The target is the 23S rRNA-like protein of Sorangium cellulosum, or possibly one domain of it.

Target sequence: MSNTDRPLLDHENLDAYRVAIEFLALSVQLLEEIPKERRELRLQLERAAMSLPLNIAEGAGKPSPADRARYHGIARGSAMECATLLDVSRIMGVVQSKDVEQGKRLLSRLAAMLTRMCR

The binder is an antibody Fv, numbered sequentially along each chain.

Starting design: VH: EVQLVESGPALVKPTQTLTLTCSFSGFSLSTEVLGISWIRQPPGKALEWLALILLAEYINYITYSSSLKTRLTISKDTSKSQVVLTMTNMDPVDTATYYCARRPFSLEYLVILFDLWGRGTLVTVSS VL: QPVLTQPPSASGTPGQRVTISCSGSSSYMGRVAVSWYQQVPGTAPKLLIYGNNQRPSGVPDRFSGSKSATSASLAISGLQSEDEADYYCAAGPGEFSLKAVFGGGTKLTVL

Predicted complex (target, then binder):
Amino acid sequence: MSNTDRPLLDHENLDAYRVAIEFLALSVQLLEEIPKERRELRLQLERAAMSLPLNIAEGAGKPSPADRARYHGIARGSAMECATLLDVSRIMGVVQSKDVEQGKRLLSRLAAMLTRMCR
Amino acid sequence: EVQLVESGPALVKPTQTLTLTCSFSGFSLSTEVLGISWIRQPPGKALEWLALILLAEYINYITYSSSLKTRLTISKDTSKSQVVLTMTNMDPVDTATYYCARRPFSLEYLVILFDLWGRGTLVTVSS
Amino acid sequence: QPVLTQPPSASGTPGQRVTISCSGSSSYMGRVAVSWYQQVPGTAPKLLIYGNNQRPSGVPDRFSGSKSATSASLAISGLQSEDEADYYCAAGPGEFSLKAVFGGGTKLTVL
């Protein structure tokens, strides 16, 4: 690997990164609607959603396949956590079901991409 | 060439609805732009953010200035590379130069607010 | 909505260093990154600084930014007559938001 290797966002990395950024934008919208007294829920959703694009970008910049797979695995774990937090938010009645379904479609797409990228 | 161009009427009468179009070109919608905002500036006064619409593939995300949200509607037509802002019930105090600006697609999108601005279009509201 | 406060004016002579401040509450400033815009009279704003201290390509290194717990600063070293402009700070409203807030602007005069 050369010192000139910036993150080469190949087709799969760029697609996954785009989905993660769009999920992050949806999460910003949801956080505006979730009551401030739900501090732990808000903090966990914020952290998990931010972890998605950051770990995808970090993995894309790694020279070894094993390192890349590790970061993509972390991102996939965060995607599963986001899905759970959306379900919790719906059960608590603090978000609309349509937003949960939209978010879970994005997360399902992202998880599939990340699974292929871990192999 | 990368650019944003605002278009719309130079003169609007009080109570009318303003419609502004931001036409953009020269950059990839999937890799270089997260969204388009509108910002206005009354003559001799400060910049005021109005609205953001994401040019997202999978979601529709729109947000407005809290003080103006009941008067604003923003929409997009990505096939025409356009974003449209409407503002209802115009008043002489709404006289301003109206800018559209790009929010870039990057890891730092929460940090980079606007990296490219149009030249602006002056809208005067008077009878 | 949070407020970013700037002095209405600043001045300096050619060759000097000037600093323009942008203040907010400590809770807000600690959660946001600040951008700076230059607006030469009759023109659109231009991005000078993002992420508190990052310069985009094409911005001279005599422009620099910094941030503390309650304020952000834009510094212009080696002041030149073409630096006479209005300068705005901007940031999100906090709480993980895609909205934006501008400071009131600072008119810089080069004497």

The site is largely helical. Heavy CDR-H2 lies over target Glu22 and reaches Leu106 and Arg109, while CDR-H1 and CDR-H3 meet target Leu14, Tyr17 and Arg18. Light Phe96, in CDR-L3, rests on a mostly nonpolar patch around target Leu24 and Val28.

Every structure and binding effect here is computed, and none is measured. Each mutant is made from the best design so far, the incumbent, and compared with it.

## Mutant 1: heavy Y61D and F105N

The complex with heavy Y61D and F105N is predicted to be far less tight than the incumbent's. Heavy Tyr61 rests on target Ala25, and heavy Phe105 on Leu14, Tyr17 and Arg18. Both rings give way to small polar groups, and no reliable pose emerges. Lost packing is a plausible cause, but neither edit can be singled out.

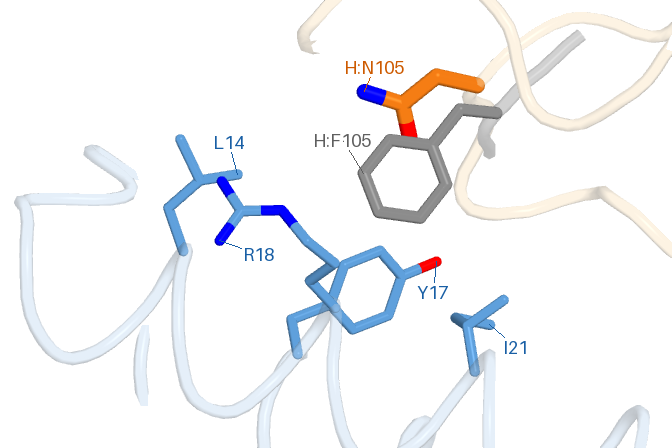
Heavy F105N overlaid on the earlier pose by target Leu14, Tyr17, Arg18 and Ile21, with the old side chain gray, the new orange and the target blue. In every panel, a dashed line is a polar contact in that particular model; the text follows the consensus of the predictions, so the two can differ.

## Mutant 2: heavy I59H

If heavy I59H is made, binding is likely to be much poorer. Heavy Ile59 hydrogen-bonds to target Glu22 through its backbone and lies against Glu22, Gln102 and Leu106. The mutant cannot be placed with confidence. A polar imidazole may be a poor substitute for hydrocarbon beside target Leu106.

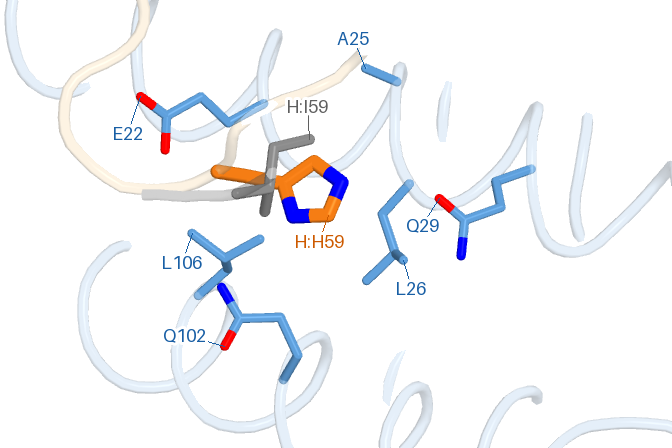
Heavy I59H near target Glu22, Gln102 and Leu106.

## Mutant 3: heavy Y61W and light S97Y

With heavy Y61W and light S97Y introduced, predicted affinity falls sharply. Heavy Tyr61 contacts target Ala25, and light Ser97 grazes Val28. Both edits add bulk along the same helix, so crowding is possible, although the pose is too uncertain to show it.

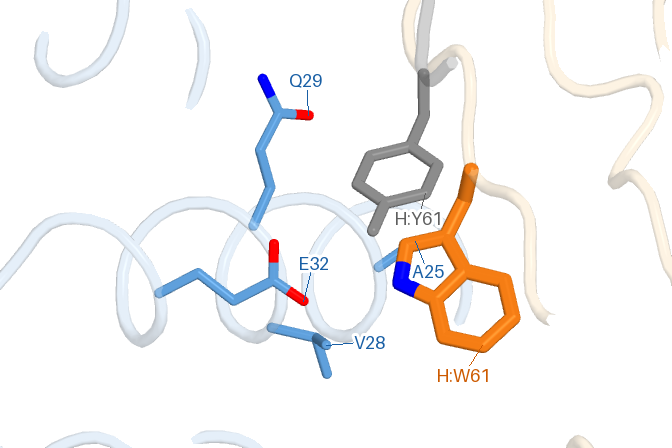
Heavy Y61W near target Ala25, Val28, Gln29 and Glu32.

## Mutant 4: heavy L54G and I59T

Heavy L54G and I59T together are expected to weaken the complex. Heavy Leu54 only brushes target Ala25, but glycine could loosen CDR-H2. Threonine keeps isoleucine's branching while offering target Leu106 less nonpolar surface. No dependable pose is found, and either edit could be responsible.

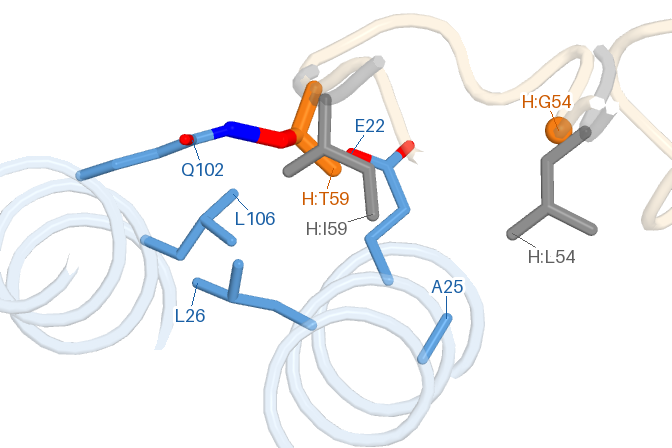
Heavy I59T and L54G near target Glu22, Ala25 and Leu106.

## Mutant 5: heavy Y58H

The heavy Y58H mutant shows greatly reduced binding in the prediction. Heavy Tyr58 lies against target Val19, Glu22, Leu106 and Arg109, hydrogen-bonding to Arg109 and, through its backbone, to Glu22. The histidine mutant has no settled pose. Its smaller ring probably cannot span these residues, which belong to distant stretches of the target chain.

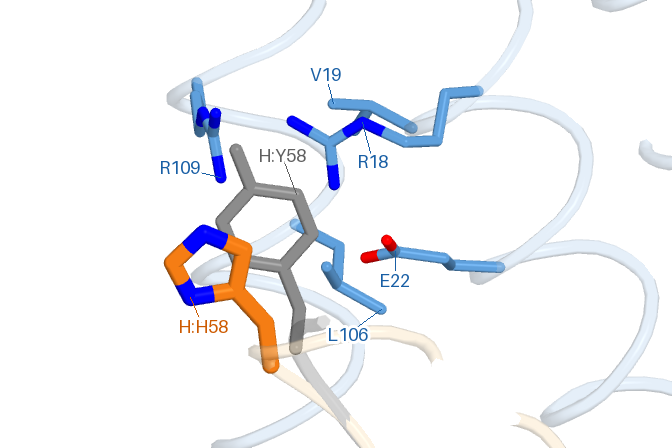
Heavy Y58H among target Val19, Glu22, Leu106 and Arg109.

## Mutant 6: heavy I59M

The heavy I59M mutant is predicted to bind far less tightly than the incumbent. No trustworthy pose replaces the isoleucine's contacts with target Glu22, Gln102 and Leu106. Methionine is also nonpolar but more flexible, which suggests that shape matters here as well as hydrophobicity.

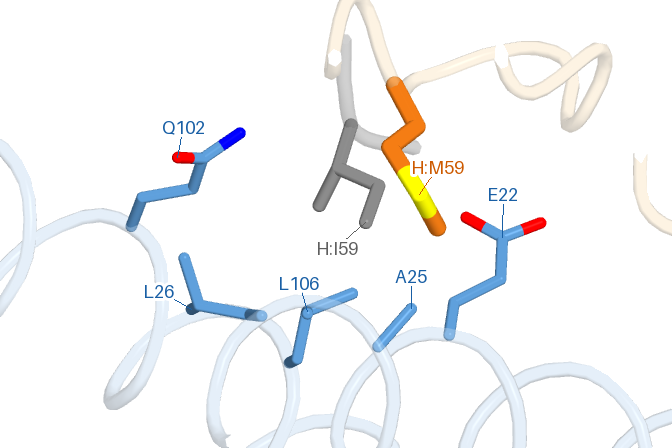
Heavy I59M overlaid on the earlier pose, near target Glu22, Gln102 and Leu106.

## Mutant 7: heavy I59Y and light L98F

If heavy I59Y and light L98F are made, binding is likely to be better. Heavy Tyr59 keeps the backbone bond to target Glu22 and the contacts with Gln102 and Leu106, and trades packing on Glu22 for Ala25 and Leu26. Light Phe98 reaches target Val28 as well as Ala25. Elsewhere, heavy Leu107 gains target Leu14 and heavy Leu110 gains Ile21.

The two broad rings appear to cover more of the helix's nonpolar surface, though their contributions cannot be separated. This mutant becomes the incumbent.

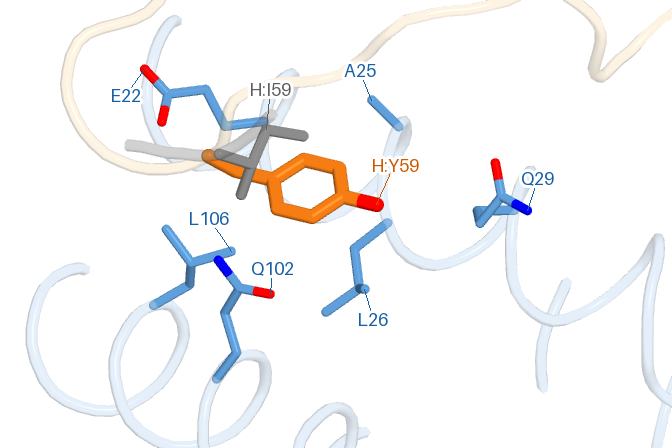
Heavy I59Y near target Glu22, Ala25, Leu26, Gln102 and Leu106.

## Mutant 8: heavy Y61F and light S97R

With heavy Y61F and light S97R introduced, computed affinity drops steeply. Heavy position 61, on target Ala25, loses only a hydroxyl, while light position 97 gains a long, charged side chain beside Val28. The arginine is the more drastic change, but the pose is unresolved and neither edit is tested alone.

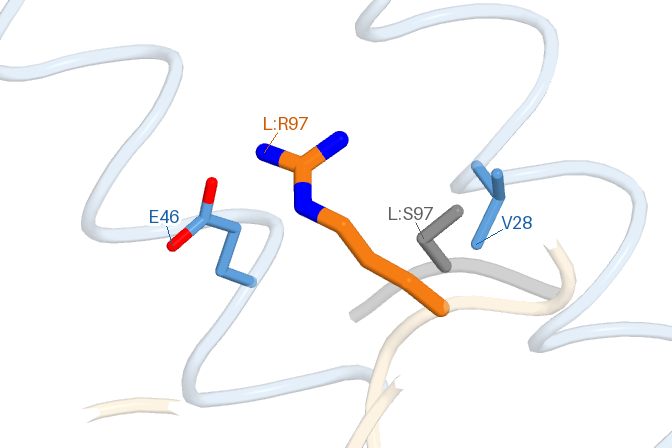
Light S97R overlaid on the earlier pose, near target Val28 and Glu46.

## Mutant 9: heavy A56L

Heavy A56L is expected to strengthen the complex. Like alanine, the leucine lies against target Glu22, but the pose shifts. Heavy Tyr61 gains contact with target Gln29, heavy Phe105 with Ile21, and heavy Leu107 with Pro53. Heavy Leu29 and Val33 lose backbone bonds to target Arg18, and heavy Leu34 eases away from Ile21.

Since the leucine finds no new partner, the benefit may come from reseating the binder. The edit is carried forward.

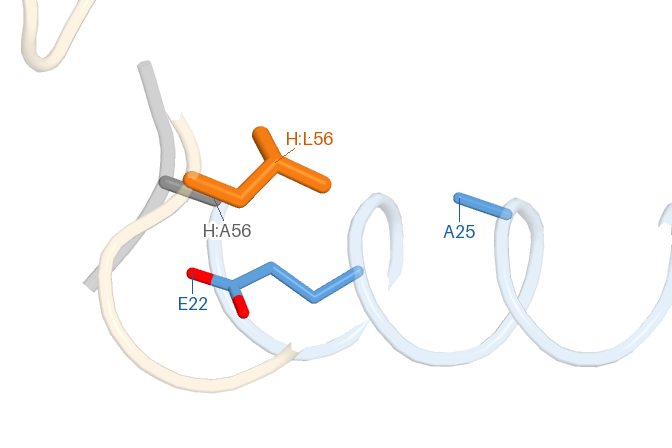
Heavy A56L beside target Glu22 and Ala25.

## Mutant 10: heavy L34R and Y61K

The mutant with heavy L34R and Y61K shows much weaker predicted binding. Heavy Leu34 skims target Ile21, and heavy Tyr61 rests on Gln29. No convincing pose is obtained. Either new positive charge could be costly to bury, and lysine also gives up the ring's flat packing surface.

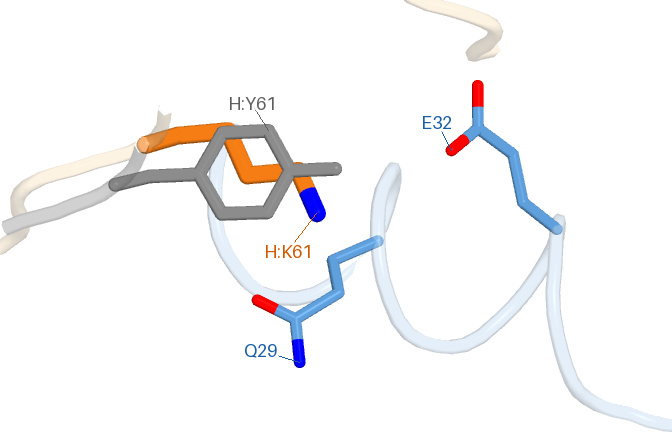
Heavy Y61K near target Gln29 and Glu32.

## Mutant 11: heavy L34I and F105I

The complex with heavy L34I and F105I is predicted to be tighter than the incumbent's. Heavy position 34 loses its faint touch on target Ile21. Heavy Phe105 lies against target Tyr17, Arg18 and Ile21, whereas Ile105 just grazes Ile21. Meanwhile, backbone hydrogen bonds form from heavy Ile62 to target Gln29 and from heavy Leu107 to Tyr17.

The edited residues' own contacts do not explain the gain; perhaps the isoleucines let the loops settle better. Both edits are kept.

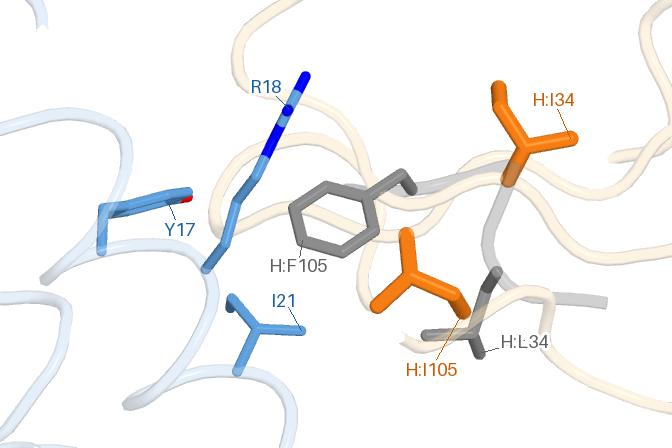
Heavy F105I and L34I near target Tyr17, Arg18 and Ile21.

## Mutant 12: heavy Y61N

If heavy Y61N is made, binding is likely to be poorer. Heavy Tyr61 now covers target Ala25, Val28 and Gln29. Asparagine retains only Gln29 of these, hydrogen-bonding to it and to Gln102.

The pose shifts, and heavy Glu57 and Tyr58 lose their backbone bonds to target Glu22. Heavy Thr31 leaves target Leu14, and light Glu95 approaches the like-charged Glu46. New hydrogen bonds, including light Ser97 to target Glu32, apparently fail to repay these costs.

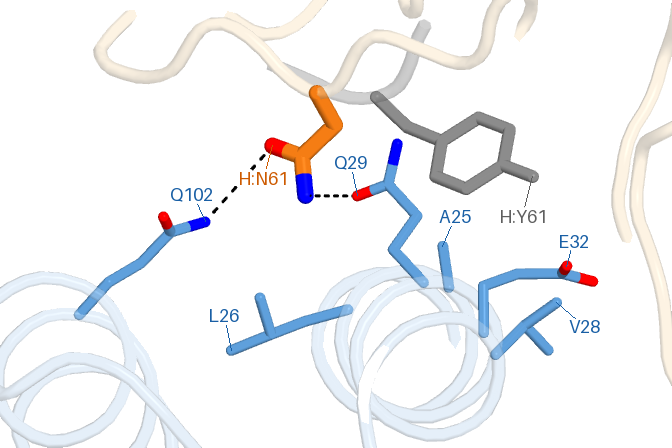
Heavy Y61N near target Ala25, Val28, Gln29 and Gln102.

## Mutant 13: heavy Y59I and I105F

With heavy Y59I and I105F introduced, predicted affinity falls. Both restore starting residues. Heavy Ile59 adds packing on target Glu22 and Leu106 but lacks the tyrosine's hydrogen bond to Gln29. Heavy Phe105 lies against target Tyr17 and Ile21.

Both backbone bonds gained in mutant 11 disappear, although heavy Asn60 forms one to target Gln29. Extra packing at the edited positions thus seems insufficient to offset the losses.

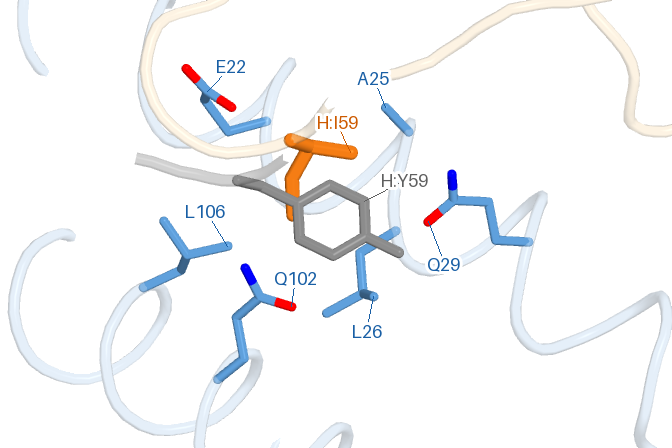
Heavy Y59I near target Glu22, Leu26, Gln29 and Leu106.

## Mutant 14: heavy S30T

Heavy S30T is expected to leave the complex about as strong as before. In CDR-H1, Ser30 makes a backbone hydrogen bond to target Arg18, which threonine barely reaches. That bond seems to contribute little, and the incumbent stays.

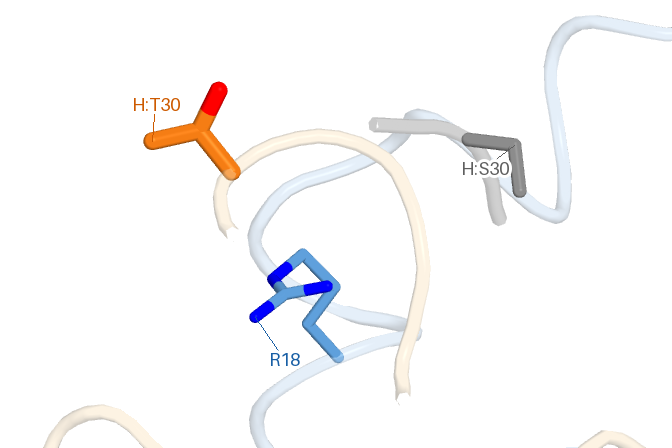
Heavy S30T beside target Arg18, with the old binder overlaid on the new pose.

## Mutant 15: heavy L54V and light S97E

The mutant with heavy L54V and light S97E shows greatly reduced binding in the model. Heavy Leu54 lightly touches target Ala25, and light Ser97 skims Val28 and Glu32. Glutamate could be repelled by Glu32, and valine could distort CDR-H2, but the pose is too doubtful to decide.

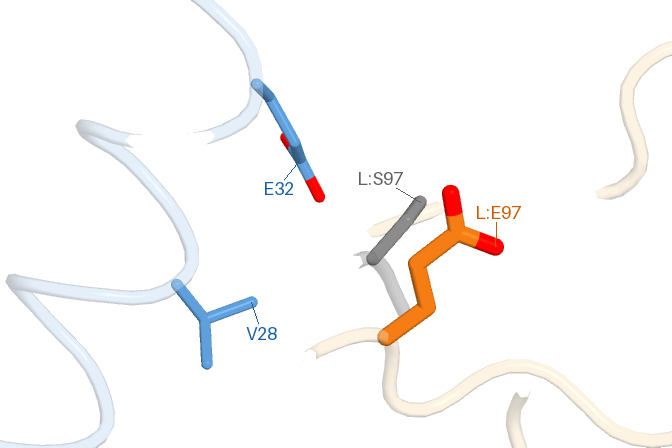
Light S97E near target Val28 and Glu32.

## What the target wants

The best design is mutant 11, carrying heavy L34I, A56L, I59Y and F105I with light L98F. It has a confidently modelled interface and is predicted to bind far better than the start.

Final design: VH: EVQLVESGPALVKPTQTLTLTCSFSGFSLSTEVIGISWIRQPPGKALEWLALILLLEYYNYITYSSSLKTRLTISKDTSKSQVVLTMTNMDPVDTATYYCARRPISLEYLVILFDLWGRGTLVTVSS VL: QPVLTQPPSASGTPGQRVTISCSGSSSYMGRVAVSWYQQVPGTAPKLLIYGNNQRPSGVPDRFSGSKSATSASLAISGLQSEDEADYYCAAGPGEFSFKAVFGGGTKLTVL

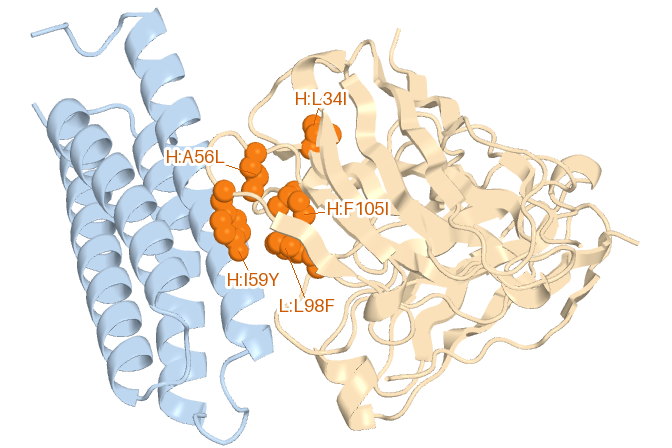
The final complex, with the target pale blue, the binder pale orange and side chains changed from the start as orange spheres.

The predictions favor aromatic cover along the target helix from Val19 to Leu31. Heavy Tyr58 bridges target Val19, Leu106 and Arg109; heavy Tyr59 covers Ala25 and Leu26 and bonds to Gln29; and heavy Tyr61 spans Ala25, Val28 and Gln29. Light Phe98 meets target Ala25 and Val28, while light Phe96, never edited, fills the patch at Leu24, Leu31 and Met50.

They also favor leucine at heavy 56 and isoleucines, as a pair, at heavy 34 and 105. The preferred pose has backbone bonds from heavy 57–59 to target Glu22, heavy Ile62 to Gln29, and heavy Leu107 to Tyr17. Heavy 30 accepts serine or threonine.

The predictions disfavor histidine at heavy 58 or 59, methionine at heavy 59 and asparagine at heavy 61. Smaller residues at heavy 54 and bulky or charged ones at light 97 also warrant caution, although they are tested only alongside other edits.